# Mutations in a minibinder against TsaE

The binder covered a surface of TsaE made of exposed beta strands, their adjoining loops and a neighboring helical patch that mixes acidic and hydrophobic side chains. The target is a tRNA threonylcarbamoyladenosine biosynthesis protein from Pseudomonadota, and the 69-residue minibinder met it with two helices. All structures and outcomes here were computed, and none was measured experimentally.

Target sequence: MLFSLKDESETVALGKKIAAAIKGGEIIYLSGELGAGKTTFVRGFLNALGHSGNVKSPTYTLVEPYSIDDKNIYHFDLYRINDPEELEAMGIRDYCDGESVCLYEWPEQGKEVLPDADIIISLSHKGSGREANIQPNSAKGEQVLSQISA

Starting binder sequence: RNELLDSFRNRLSFLQDQYRKGKLTESTRRFARYQGRRFKRLIKAEGDPEVLAEFERLAVIMEAVIRAR

Computed backbone of the complex, before any changes:
């Protein structure tokens, strides 16, 4: 499923659209180069769920947790991970408890230790804007995408 | 304002909330210790002794939360 994103506000709006379609427990991968809009997407997502503060990628701290209306949302950034066993030592698999939503920036750095995604989002440059490619990777992911069909 | 210190405060608040709700697991406790070591390294690298001193004060509180059963 492809989305053309003219500017930053459209990336935020896409994050809000996905947030409106989730039920809880989704595992979301966010791929794309630096500056492609991954954290902008996460900001829109968290804003739609009720978060009103700043949203920054936890590049050096690995995870930023959010508790919103009794839902736990975990925003990961794996850019700085060189060894996937580091993720295992910190218990990254325990965050995937079937109720919490996990958003992983740079999921490729956690290959083999991350849980399988429900939804894979790839952000890339397209002309003067961006493009999002959103693919389901599970039945739960298919249900989410069925609610956001263009 | 120090962004690392603010992030650590937010992490502490999150763990306290999870403890109050009976949702603080052993795995989350282990992760909090691991992440605390990363915060310490990053804050030390910034080289501000006042920020480090405040972090160490918060880290004592964080360890108390982690140990709470």
């Amino acid at each position: 499923m492809l989305f053309s994103l003219k500017d930053e506000s459209e990336t935020v709006a896409l994050g809000k659209k996905i947030a409106a379609a989730i039920k809880g427990g989704e595992i979301i991968y966010l791929s794309g180069e630096l500056g492609a809009g991954k954290t902008t997407f996460v900001r829109g997502f968290l804003n739609a769920l009720g978060h009103s503060g700043n949203v920054k990628s936890p590049t050096y701290t690995l995870v930023e947790p959010y508790s919103i209306d009794d839902k736990n949302i975990y925003h990961f950034d794996l850019y700085r991970i060189n060894d996937p066993e580091e993720l295992e030592a910190m218990g990254i698999r325990d965050y995937c408890d079937g109720e919490s939503v996990c958003l992983y920036e740079w999921p490729e750095q956690g290959k083999e230790v991350l849980p399988d995604a429900d939804i894979i989002i790839s952000l890339s440059h397209k002309g003067s804007g961006r493009e999002a490619n959103i693919q389901p990777n599970s039945a739960k992911g298919e249900q989410v995408l069925s609610q956001i069909s263009a | 304002r120090n962004e690392l210190l603010d992030s650590f405060r937010n992490r502490l608040s999150f763990l306290q909330d999870q403890y109050r709700k009976g949702k603080l697991t052993e795995s989350t406790r282990r992760f909090a210790r691991y992440q605390g070591r990363r915060f310490k390294r990053l804050i030390k690298a910034e080289g501000d002794p006042e920020v480090l001193a405040e972090f160490e004060r918060l880290a004592v509180i964080m360890e108390a939360v982690i140990r709470a059963r």

Each round made one mutation in the best design so far and compared the two. Only improvements were carried forward.

## Round 1: F39I

Phe39, on the binder's second helix, rested against target Thr61. With isoleucine there, the design ranked worse. No reliable pose was obtained, so the contacts could not explain the result.

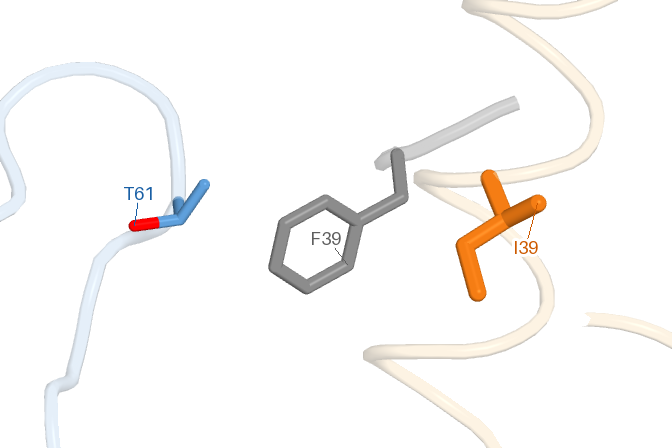
F39I laid onto the earlier pose beside target Thr61, with the old side chain gray, the new one orange and target residues blue. In every panel, a dashed line is a polar contact in that particular model; the text follows the consensus of the predictions, so the two can differ.

## Round 2: F31L

Binder Phe31, also on the second helix, lay against target Val63, Met90 and Tyr95. Leucine left predicted binding about the same. It reached the same residues, suggesting that a smaller hydrophobic side chain sufficed.

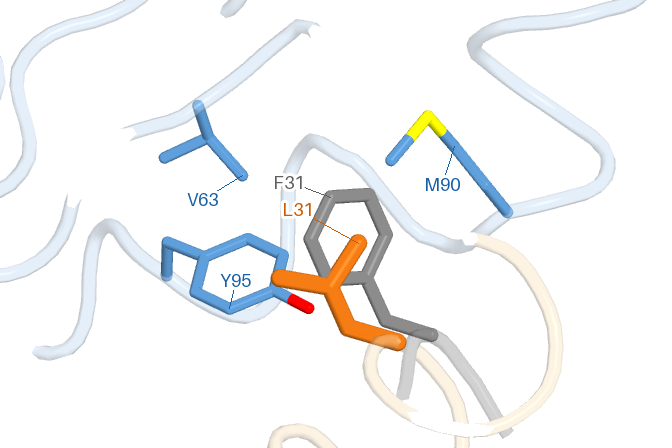
F31L with target Val63, Met90 and Tyr95.

## Round 3: D17T

Asp17, on the binder's first helix, only grazed target Ser67. The threonine variant ranked about level with the start. Its contact was just as marginal, so there was probably little to gain or lose.

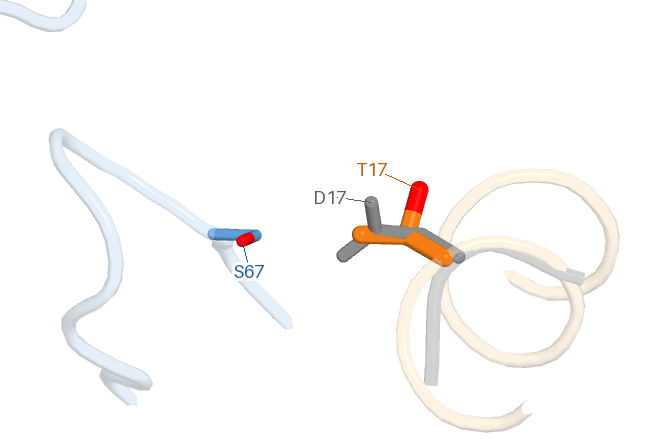
D17T beside target Ser67.

## Round 4: E3W

Near the binder's amino terminus, Glu3 packed against target Lys56 and formed a salt bridge with it. Tryptophan made little difference to the predicted stability of the complex. It merely brushed Lys56, implying that the lost charge pair had contributed little.

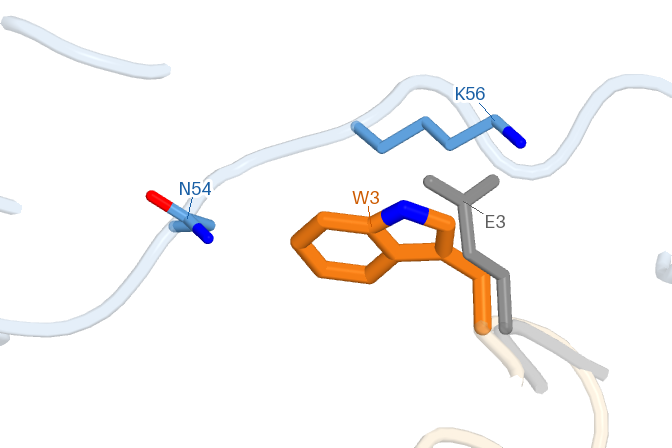
E3W with target Asn54 and Lys56.

## Round 5: L42Y

Leu42, late in the binder's second helix, leaned on target Tyr60. Changing it to tyrosine left the ranking essentially unchanged. The new ring also met Tyr60 and apparently offered a comparable nonpolar surface.

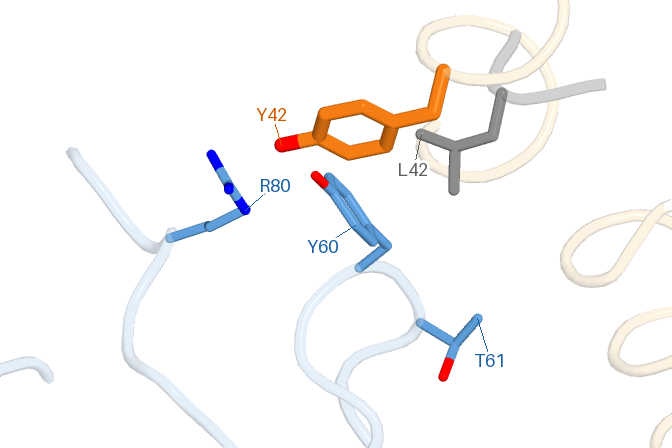
L42Y with target Tyr60, Thr61 and Arg80.

## Round 6: F39Y

This mutation added a hydroxyl to binder Phe39, the ring against target Thr61. Predicted binding held steady. Tyrosine preserved the contact, and its contrast with isoleucine suggested that a flat ring suited this position better than a shorter, branched side chain.

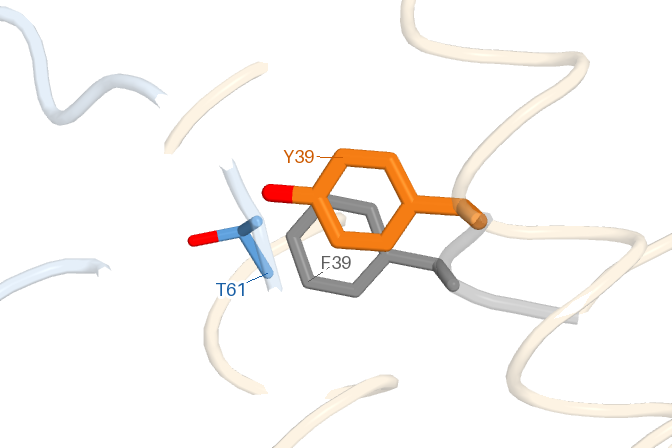
F39Y beside target Thr61.

## Round 7: R11H

Arg11, on the binder's first helix, touched target Pro65 and hydrogen-bonded to Tyr95. Histidine was predicted to strengthen binding greatly, and R11H was carried forward.

His11 gave up the Tyr95 bond but hydrogen-bonded to the backbone of target Val63 and packed against Val63 and Pro65. Nearby, binder Asn10 gained hydrogen bonds to target Glu64 and the Pro65 backbone, while binder Phe14 reached target Tyr66. The compact ring probably let the helix settle against the strand, whose backbone offers a more firmly positioned partner than a mobile side chain.

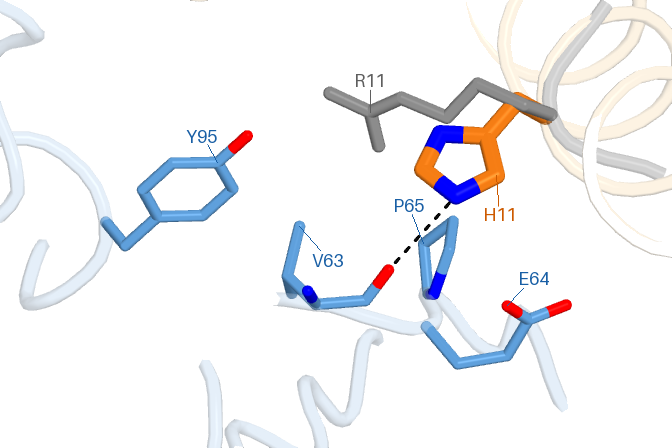
R11H with target Val63, Glu64, Pro65 and Tyr95.

## Round 8: L42K

In the best design so far, binder Leu42 contacted target Tyr60 and Thr61. The lysine variant ranked far worse. It retained Tyr60, but both it and binder Arg38 lost their packing against Thr61. Since tyrosine had been tolerated earlier, the likely problem was placing a flexible, charged side chain where nonpolar packing was preferred.

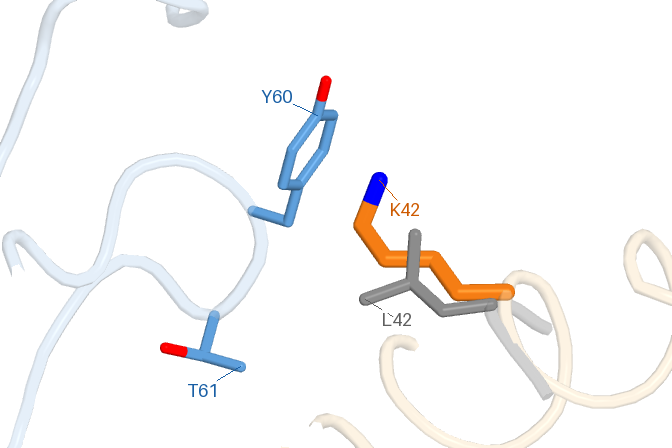
L42K with target Tyr60 and Thr61.

## Round 9: F14M

Binder Phe14 spread across target Pro65, Tyr66, Ser67, Asn72 and Tyr74. Methionine was predicted to destabilize the complex severely. It touched the same residues, yet hydrogen bonds disappeared from binder Asn10, Asp17 and Gln18 to the target's Pro65 backbone, Ser67 and Asn72, respectively. Gln18 bonded to target Tyr74 instead. The rigid ring may have both filled this surface and kept its neighbors aligned.

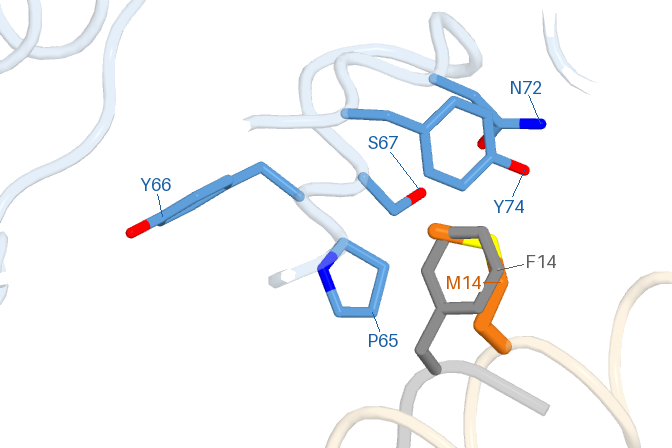
F14M with target Pro65, Tyr66, Ser67, Asn72 and Tyr74.

## Round 10: F14L

Leucine next replaced binder Phe14 on the same strand surface. Predicted binding weakened sharply. Leu14 no longer reached target Tyr66 or Ser67, and the neighboring hydrogen bonds changed as they had with methionine. Hydrophobicity alone seemed insufficient without the breadth of the ring.

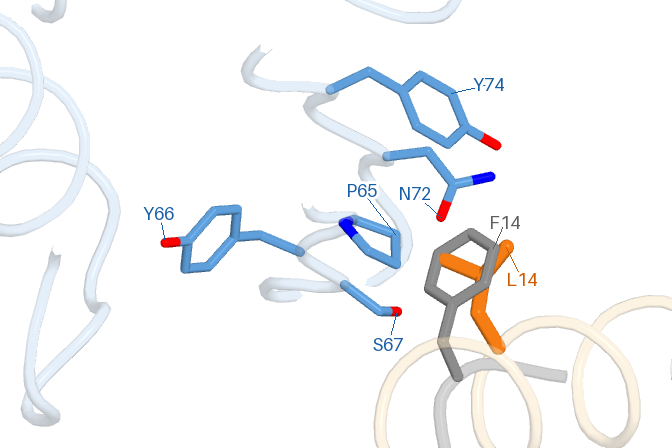
F14L with target Pro65, Tyr66, Ser67, Asn72 and Tyr74.

## Round 11: D17T

D17T was tried again with His11 present, where binder Asp17 hydrogen-bonded to target Ser67. The variant ranked about the same. Threonine made only glancing contact, and binder Lys21 also lost its bond to Ser67, so these bonds appeared dispensable.

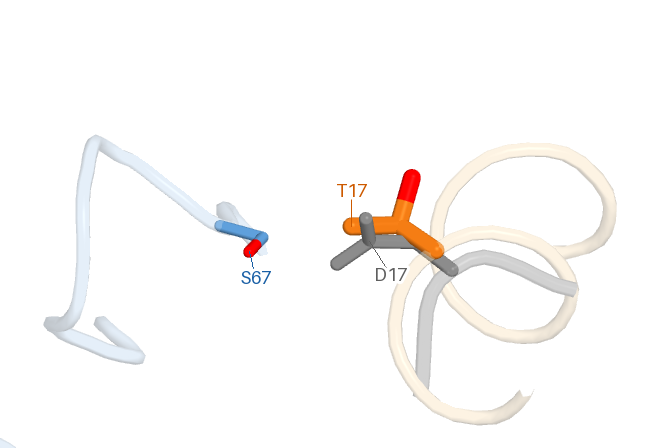
D17T next to target Ser67.

## Round 12: S7E

Ser7, on the binder's first helix, hydrogen-bonded to target Glu64. With glutamate in its place, a large weakening of binding was predicted. Glu7 packed against and hydrogen-bonded to target Thr61, but brought a negative charge close to Glu64. Binder Glu3 and Arg38 also lost packing against target Lys56 and Thr61, respectively. Repulsion and added bulk probably outweighed the new contacts.

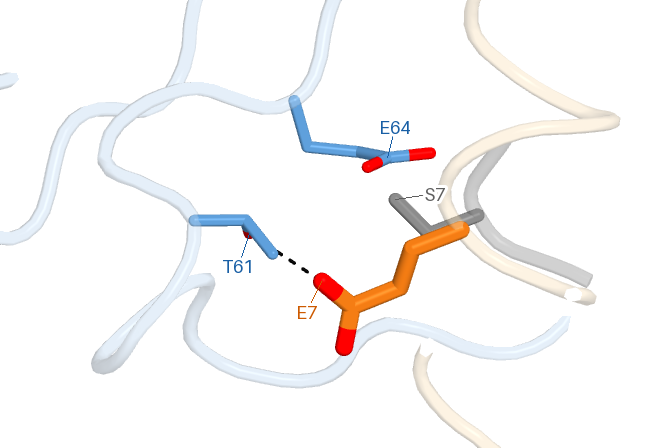
S7E with target Thr61 and Glu64.

## Round 13: K40A

Lys40, on the binder's second helix, had no lasting contact with the target. Trimming it to alanine scarcely altered the ranking. Alanine had none either, as expected for a position outside the interface.

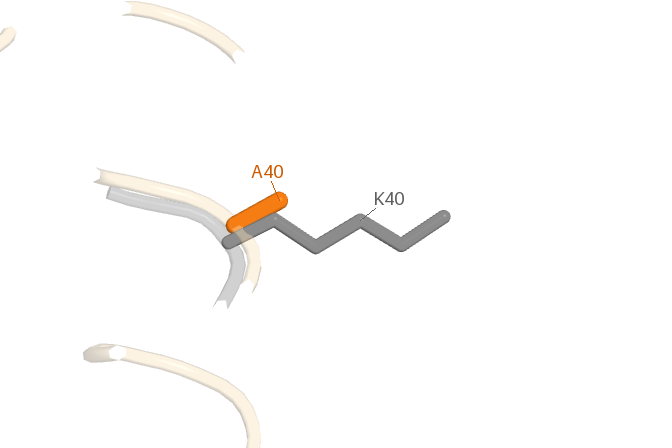
K40A, with no target residue close enough to be drawn.

## Round 14: S27K

Ser27, early in the binder's second helix, touched and hydrogen-bonded to target Asp94. Lysine was predicted to stabilize the complex, and S27K joined R11H in the best design so far.

Lys27 lay against Asp94 without the hydrogen bond, and binder Arg30 lost its salt bridge there. Binder Phe31 shifted from target Val63 and Met90 to Asp94, binder Gln35 gained packing against Val63, and binder Gln18 bonded to target Ser67. A positive charge may have suited this acidic patch, although Lys27 formed no salt bridge and the rearrangement left the cause uncertain.

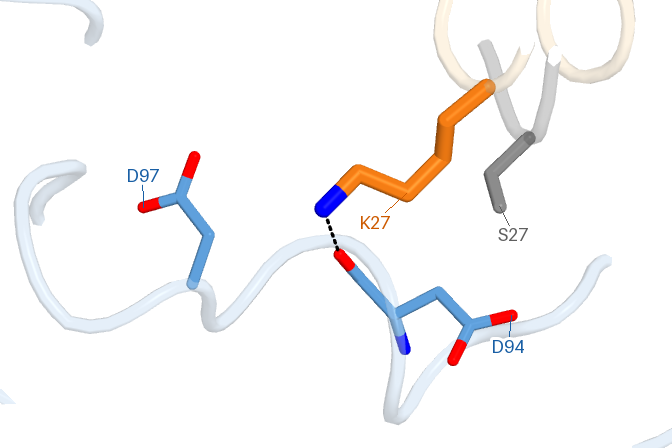
S27K with target Asp94 and Asp97.

## Round 15: K21H

At the end of the binder's first helix, Lys21 hydrogen-bonded to target Ser67 and the backbone of Asp69. Histidine ranked worse. It made no persistent contact, probably because it lacked the reach and dependable positive charge to engage this acidic loop.

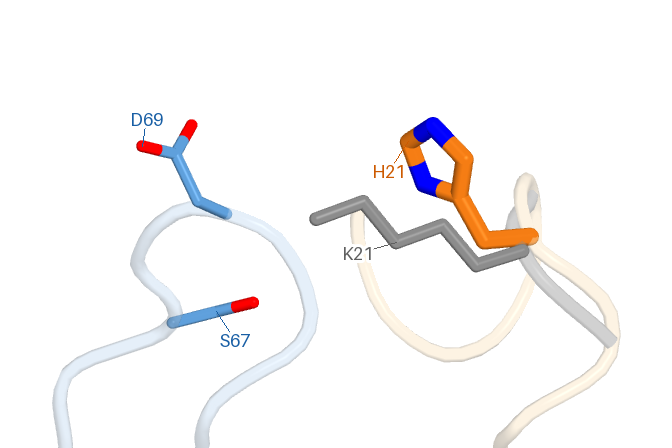
K21H with target Ser67 and Asp69.

## Round 16: K27N

Binder Lys27, lying against target Asp94, was changed to asparagine. The mutation was predicted to weaken binding. Asn27 still touched Asp94 and binder Arg30 regained its salt bridge, but binder Gln18, Lys21 and Arg38 lost contacts with target Ser67, Asp69 and Leu62, respectively. Like serine, asparagine is short and neutral, suggesting that lysine's length or charge mattered.

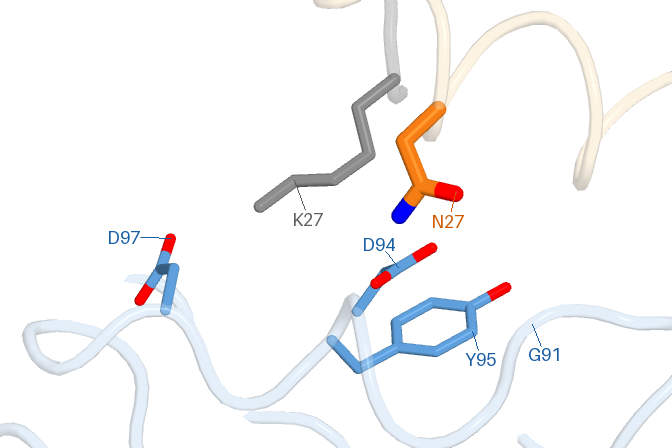
K27N with target Gly91, Asp94, Tyr95 and Asp97.

## Round 17: Q35V

Gln35, midway along the binder's second helix, hydrogen-bonded to the backbone of target Thr61 and packed against Val63. Valine was predicted to destabilize the complex. It only skimmed Val63, while binder Phe31 moved from target Asp94 back to Val63 and Met90. Losing the backbone bond, which valine's side chain cannot make, was the likely cost.

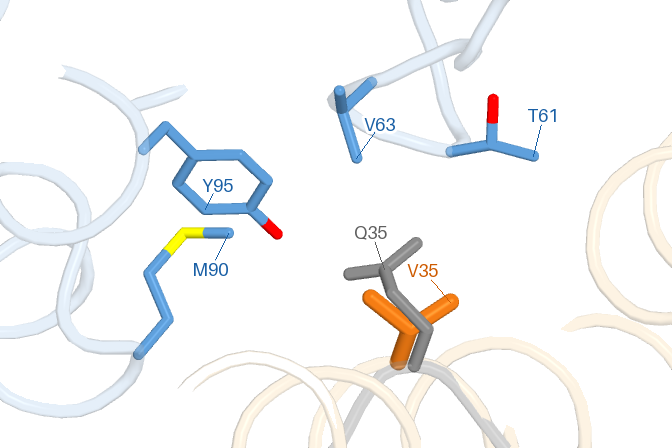
Q35V with target Thr61, Val63, Met90 and Tyr95.

## The design with R11H and S27K

The best design overall carried R11H and S27K. It ranked far better than the start, and its interface was predicted with confidence.

Final binder sequence: RNELLDSFRNHLSFLQDQYRKGKLTEKTRRFARYQGRRFKRLIKAEGDPEVLAEFERLAVIMEAVIRAR

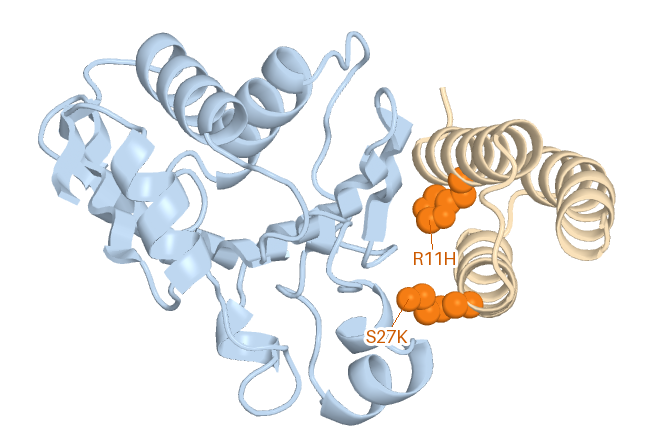
The whole final complex, with the target pale blue, the binder pale orange and the side chains that differ from the start as orange spheres.

## What this target wants from a binder

On the binder's first helix, the predictions favored a close fit to the target's strands: histidine at position 11 to bond with the Val63 backbone, a broad phenylalanine ring at 14, and a small, neutral serine at 7 beside target Glu64. A long lysine at 21 reached the acidic loop.

On the second helix, they favored lysine at 27 near target Asp94, glutamine at 35 to bond with the Thr61 backbone, and an aromatic ring at 39. Positions 31 and 42 each accepted leucine or the aromatic residue tried there, while positions 3, 17 and 40 were indifferent to the mutations tested.

The predictions argued most strongly against a negative charge at binder position 7, an aliphatic replacement at 14 and lysine at 42. They also disfavored shorter side chains at 21, 27 and 35, and isoleucine at 39.